Biochemist: The target is a type II toxin-antitoxin system RelE/ParE family toxin from Planctomycetota, possibly one domain of it: MAQLRWSLQAAQDLEDICEFLARNSPQFACVFAQRAMTIIESIPDQPRLGSIVPEYNRPELRERLLYNYRIIYRLHGETVQIVTITHGARLLASDLLSEDG

The starting nanobody is: QVQLVESGGGLVQAGGSLRLSCAASGRTFSIKSMGWFRQAPGKEREIVGAINLEYGIAYYADSVRGRVTISRDYAQNTVYLQMNSLKPEDTAVYYCAALLERGFRRIVNPGKYDYWGQGTQVTVSS

The two are predicted to dock like this:
Amino acid sequence: MAQLRWSLQAAQDLEDICEFLARNSPQFACVFAQRAMTIIESIPDQPRLGSIVPEYNRPELRERLLYNYRIIYRLHGETVQIVTITHGARLLASDLLSEDG
Amino acid sequence: QVQLVESGGGLVQAGGSLRLSCAASGRTFSIKSMGWFRQAPGKEREIVGAINLEYGIAYYADSVRGRVTISRDYAQNTVYLQMNSLKPEDTAVYYCAALLERGFRRIVNPGKYDYWGQGTQVTVSS
Repeated sequence: MAQLRWSLQAAQDLEDICEFLARNSPQFACVFAQRAMTIIESIPDQPRLGSIVPEYNRPELRERLLYNYRIIYRLHGETVQIVTITHGARLLASDLLSEDG
Repeated sequence: QVQLVESGGGLVQAGGSLRLSCAASGRTFSIKSMGWFRQAPGKEREIVGAINLEYGIAYYADSVRGRVTISRDYAQNTVYLQMNSLKPEDTAVYYCAALLERGFRRIVNPGKYDYWGQGTQVTVSS
């Protein structure tokens, strides 16, 4: 079973998304956060269940979907690192394969 | 003013579990995040984990990842730190702290926290 590691960027992204959603519905922001955490905590059990991120087409860079958001994570040995959480319409930054957290 | 009181510390054998509690009182509606820190003798205080109270988003330090879980009880203004698979190196005084502002980059820095509890001792015997 892989070890789960959050980058601070991904944790900040989730907080930022929740703040944005709360402008219209504080209740939905909480639901979003709970479902995001549930998905993320399940990733180590089946790390390859998420689709390969098509922009990079690298087997170690995977994604899970939650509503219109992409939860981007990287596989490295026995570690699953949550890299970023971003809206599906946004272009991904070129540095997602970086090892900094 | 906010007051924080930790409880649940004690002596446990390696491999065992403990659940720490942090009860908040006073102007608790102003608290945005709560963190758990620990300090072993002769070492600097280090983060164990933290939670955003509005959304339940939790962060855990790499040294404890997979072995701890932070949860909360809204009705009692209490957060918990569940620690499993304890090791002798987990021996420390554990503190809870409250942060009145959001920001996960802030929550890893003990210098950013506004209020601190008095701490509870956790001792893990080999």

Structural biologist: All structures and changes in binding described here are computed, not measured.

Biochemist: Numbering each chain sequentially, the first trial is Y59F in the binder's CDR2. Is it tolerated without loss of affinity?

Structural biologist: No, predicted affinity falls sharply. Y59 rests against the target's W6 and L8, but with F59 the binder cannot be placed reliably. Only the hydroxyl is removed, which suggests it matters, though the contacts don't show why.

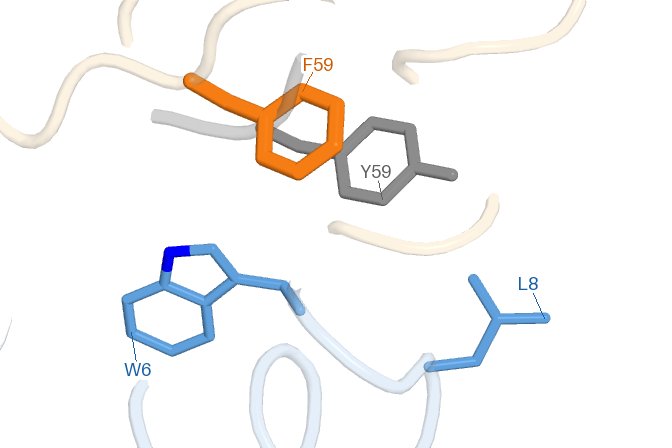
Y59F beside target W6 and L8, with the old side chain gray, the new one orange and target residues blue. The close-ups each come from a single predicted structure, whose polar contacts are dashed; the text goes by what most predictions agree on, which may be fewer bonds.

Biochemist: Is F104Y, in CDR3, favourable or unfavourable for binding?

Structural biologist: Unfavourable, by prediction. Both rings pack against the target's A11, Q12 and E15, and the variant adds a backbone hydrogen bond to E15. However, binder Y55 gains target A33 at the expense of its packing and hydrogen bond with E19, and binder I57 loses E15. Accommodating the hydroxyl may disturb CDR2.

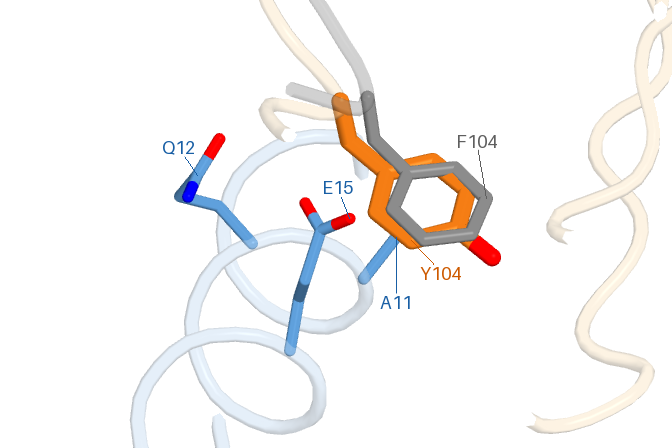
F104Y with target A11, Q12 and E15.

Biochemist: Does I57R+R105A give better affinity than the baseline?

Structural biologist: No, much poorer predicted affinity, with no dependable pose. In the baseline, CDR2's I57 packs against target L14 and E15, while CDR3's R105 hydrogen-bonds to target Q9. Putting a charge against leucine could be costly, as could losing that bond, but this trial cannot separate them.

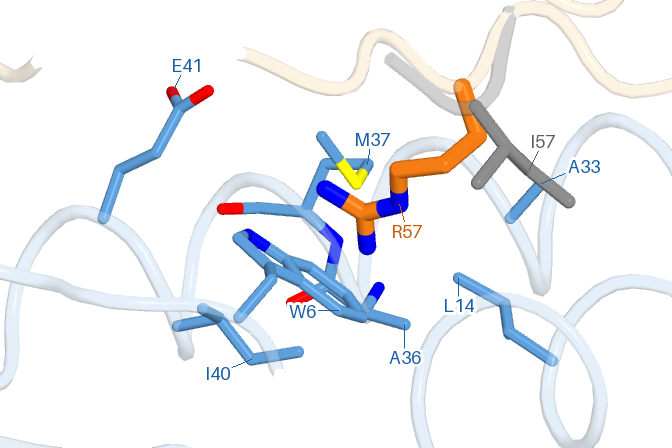
I57R laid onto the earlier design's pose, near target residues including L14, A33 and M37.

Biochemist: Can the binder take A58R+R102Q without losing affinity?

Structural biologist: Yes, predicted affinity is about unchanged. In CDR2, A58 has no consistent contact, and R58 only grazes target W6 and M37. In CDR3, Q102 keeps the arginine's packing on target E15 and E19, replacing the salt bridge to E19 with a hydrogen bond. That bridge may be dispensable, although the changes could offset each other. The baseline stays.

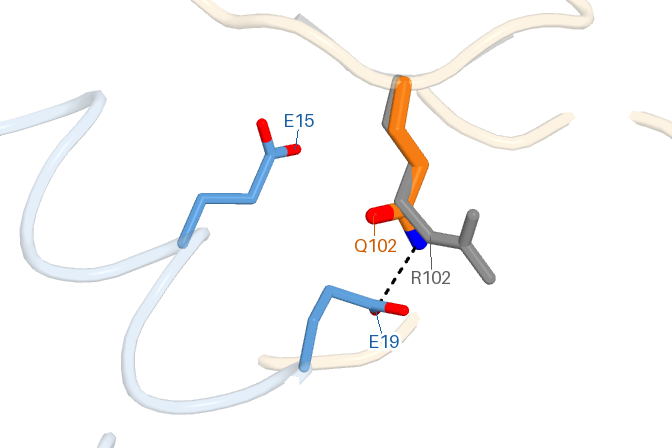
R102Q with target E15 and E19.

Biochemist: Does L100S, in CDR3, help or hurt binding?

Structural biologist: It is predicted to help, and becomes the baseline. Neither leucine nor serine makes lasting contact with the target, so the contacts don't explain the gain. A small polar residue might suit the loop's conformation better.

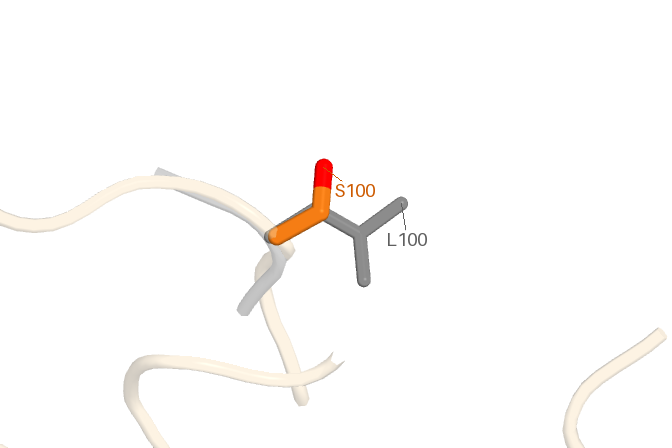
L100S, with no target residue close enough to draw.

Biochemist: Does I57F improve on that baseline's affinity?

Structural biologist: No, modelled affinity is poorer. Phenylalanine keeps the isoleucine's contacts with target L14 and E15 and also reaches M37, but binder Y55 loses its packing on target C30. I infer that the larger ring gains its contact at a neighbour's expense.

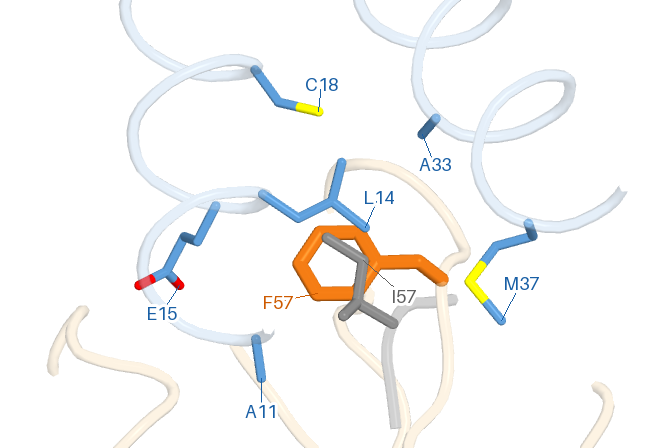
I57F among target residues including L14, E15 and M37.

Biochemist: Is affinity preserved with Y55R, in CDR2?

Structural biologist: No, a large loss is predicted. Y55 lies against the target's helical residues C18, E19, A29 and C30 and hydrogen-bonds to E19. Arginine merely brushes target L14, C18, A33 and M37. The pose shifts: binder N52 loses its hydrogen bond to target E15, and binder I57 moves from target L14 and E15 to W6 and M37. A flexible, charged chain seems a poor replacement on this largely nonpolar patch.

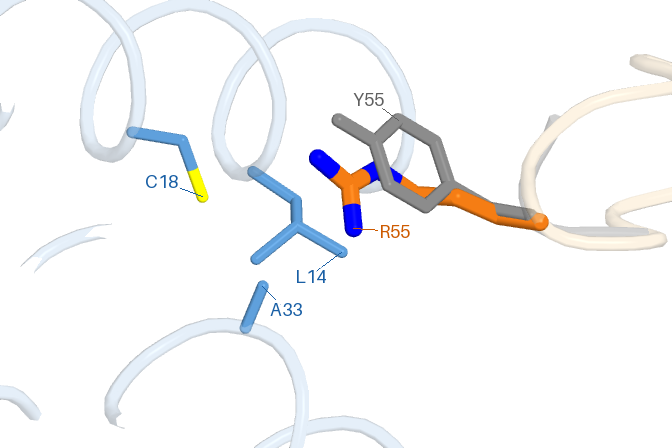
Y55R with target L14, C18 and A33, the old binder laid onto the new pose.

Biochemist: Would you call Y55H+F104W favourable or unfavourable?

Structural biologist: Strongly unfavourable in the prediction, which finds no trustworthy pose. Histidine is smaller and more polar than the tyrosine covering target C18, E19, A29 and C30. Tryptophan is bulkier than the phenylalanine against target A11 and E15. Either could spoil the fit, so staying aromatic at both positions appears insufficient.

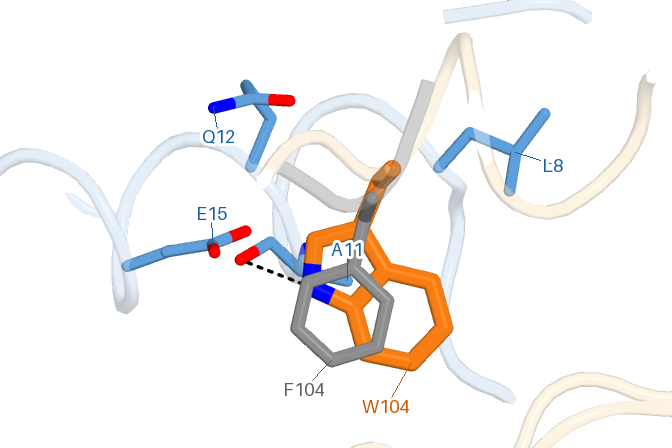
F104W with target L8, A11, Q12 and E15.

Biochemist: Does Y113P, in CDR3, give better affinity than the baseline?

Structural biologist: Yes, better predicted affinity, so it is carried forward with L100S. Neither residue at 113 steadily touches the target, but binder Y59 gains packing on target A11. Proline restricts the backbone and may hold CDR3 in a useful shape, though that is an inference.

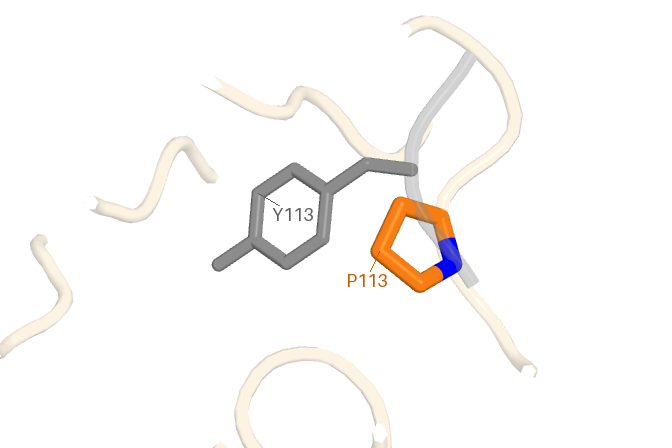
Y113P, with no target residue near enough to show.

Biochemist: Does the binder tolerate R102W?

Structural biologist: No, it is expected to lose affinity. Tryptophan still packs on target E15 and E19, with a hydrogen bond to E19 replacing the salt bridge. Binder E54 also moves away from the like-charged E19. Since glutamine makes similar contacts in a neutral pair of changes, I suspect the bulky, rigid ring more than the missing charge.

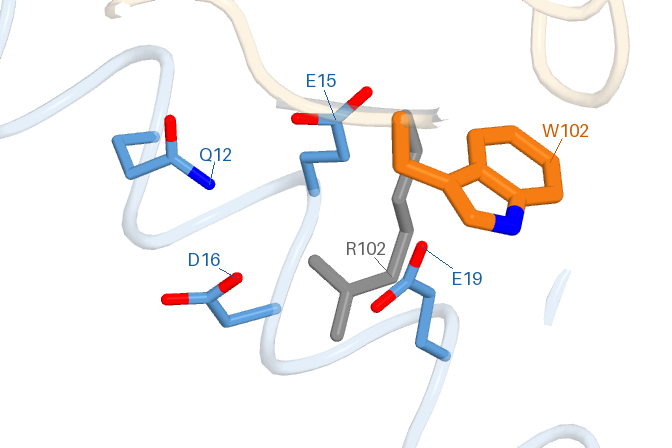
R102W with target Q12, E15, D16 and E19.

Biochemist: Is Y55F good or bad for binding?

Structural biologist: Bad, according to the prediction. Without the hydroxyl, the ring loses its hydrogen bond to target E19 and packs on L14, E15 and C18, giving up E19, A29, C30 and a backbone hydrogen bond to Q34. The binder shifts, and its N52 no longer bonds to target E15. Together with Y55R, this suggests that the ring supplies packing while the hydroxyl holds it in place.

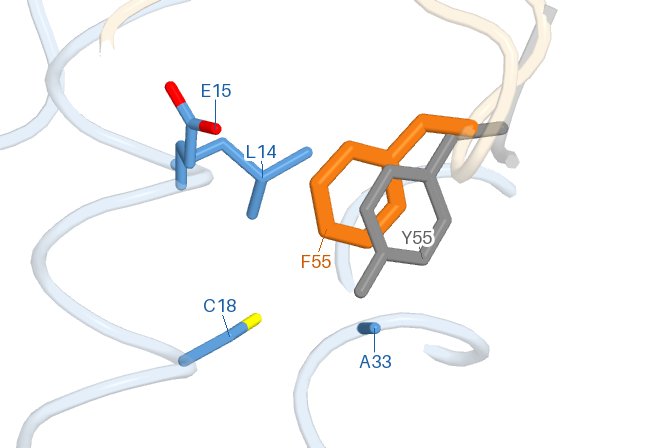
Y55F with target L14, E15, C18 and A33, the old binder superimposed on the new pose.

Biochemist: Does N52K+V108I beat the baseline for affinity?

Structural biologist: No, computed affinity is far poorer. In CDR2, K52 turns the asparagine's hydrogen bond to target E15 into a salt bridge. In CDR3, I108 packs on target L8 just as valine does. Yet binder Y55 loses its packing on target C18 and its hydrogen bond to E19. Either larger side chain might displace it, and the new charge pair does not appear to compensate.

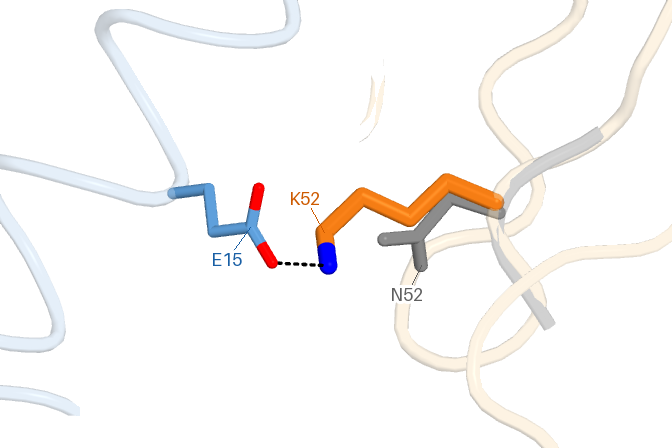
N52K with target E15, the old binder laid onto the new pose.

Biochemist: Is G56M+F104Y tolerated without loss of affinity?

Structural biologist: No, predicted affinity drops steeply. CDR2's G56 just grazes target M37, and methionine finds no stable contact. Y104 still packs on target A11 and E15 and keeps the backbone hydrogen bond to Q12, but loses the one to E15. Binder Y55 again loses its bond to target E19, as with F104Y alone. Replacing a flexible glycine may add strain, but its share isn't isolated.

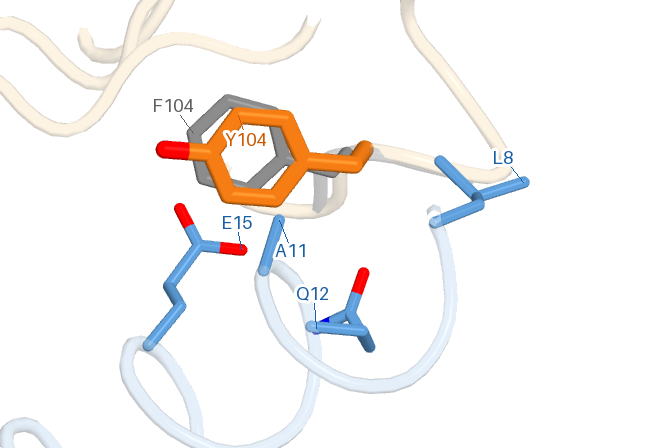
F104Y with target L8, A11, Q12 and E15.

Biochemist: Is R102L favourable or unfavourable?

Structural biologist: Neither; it looks neutral in the prediction and is not kept. Leucine retains the packing on target E15 and E19 without a salt bridge, and binder E54 is no longer close to E19. That eased repulsion may offset some loss. Across the variants, position 102 seems to need packing without a bulky ring more than it needs charge.

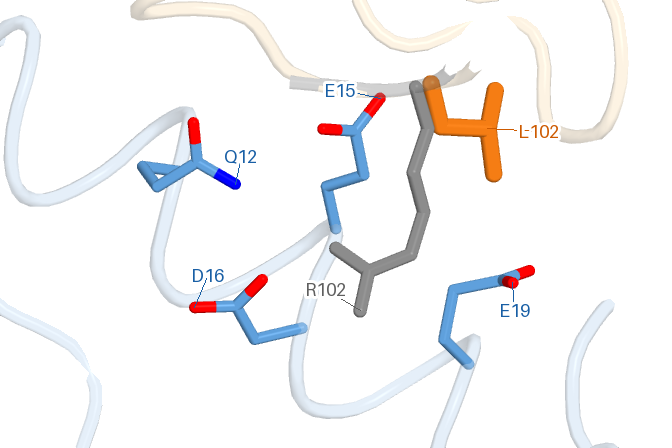
R102L with target Q12, E15, D16 and E19.

Biochemist: Does E54R+A58K, both in CDR2, give better affinity than the baseline?

Structural biologist: Yes, predicted affinity is better, and both changes join the baseline. E54 puts a negative charge beside the target's E19, whereas R54 forms a salt bridge with it. K58, like the alanine, only skims target W6. Packing on target A11 also passes from binder Y59 to I57. Turning repulsion into attraction is the likeliest explanation, but neither change is tried alone.

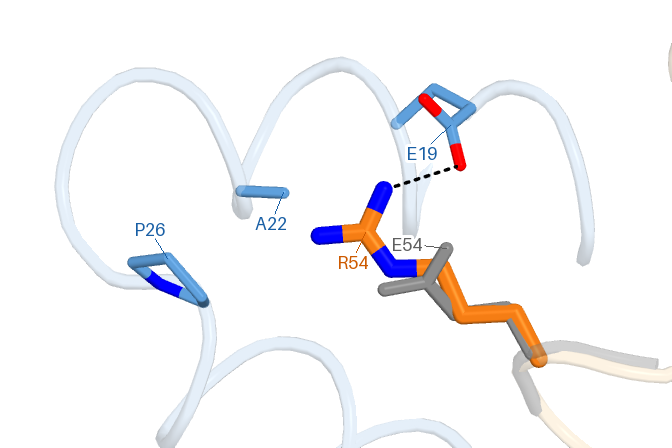
E54R with target E19, A22 and P26.

Biochemist: Does affinity hold up with F104A?

Structural biologist: No, the predicted loss is large. F104 packs against target A11, Q12 and E15, with backbone hydrogen bonds to the latter two. Alanine keeps none of these steadily. Binder R102 also loses target E15, R105 loses target L8, and Y55 loses a hydrogen bond to the backbone of target C18. The ring probably seats CDR3 on the helix and supports the surrounding contacts.

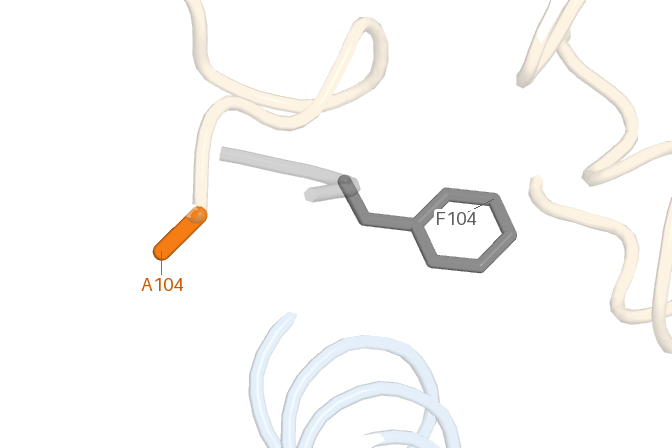
F104A, with the old binder laid onto the new pose and no target residue close enough to draw.

Biochemist: Which design is best overall?

Structural biologist: The one carrying E54R+A58K+L100S+Y113P, which has a confidently modelled interface and is predicted to bind far better than the start: QVQLVESGGGLVQAGGSLRLSCAASGRTFSIKSMGWFRQAPGKEREIVGAINLRYGIKYYADSVRGRVTISRDYAQNTVYLQMNSLKPEDTAVYYCAALSERGFRRIVNPGKPDYWGQGTQVTVSS

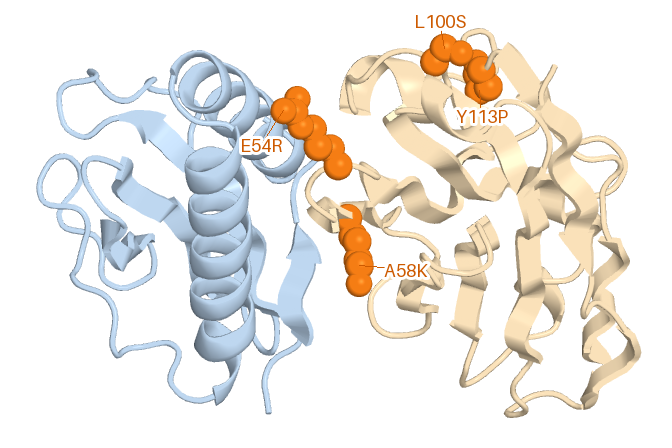
The final complex, target pale blue and binder pale orange, with side chains that differ from the start as orange spheres.

Biochemist: What does this target want from a binder?

Structural biologist: The predictions favour CDR2 and CDR3 gripping the helical surface from target L8 to E19. Three binder aromatics stand out: tyrosine at 55, covering target C18, A29, C30 and A33 while bonding to E19; phenylalanine at 104, against target A11, Q12 and E15; and tyrosine at 59, beside target S7 and L8. Isoleucine at 57 suits the space by target L14.

Around them, binder N52 and the G103 backbone hydrogen-bond to target E15, R105 bonds to target Q9, V108 packs on target L8, and framework D62 pairs with target R5, though none is tested alone. Near target E19, the predictions favour arginine at 54, introduced alongside lysine at 58, while 102 accepts arginine, leucine and probably glutamine. Away from the contacts, they favour serine at 100 and proline at 113.

They disfavour removing either tyrosine's hydroxyl, putting arginine at 55, shrinking F104 or adding a hydroxyl to it, and placing bulky rings at 57 or 102. Above all, they argue against gaining a local contact at the cost of dislodging Y55.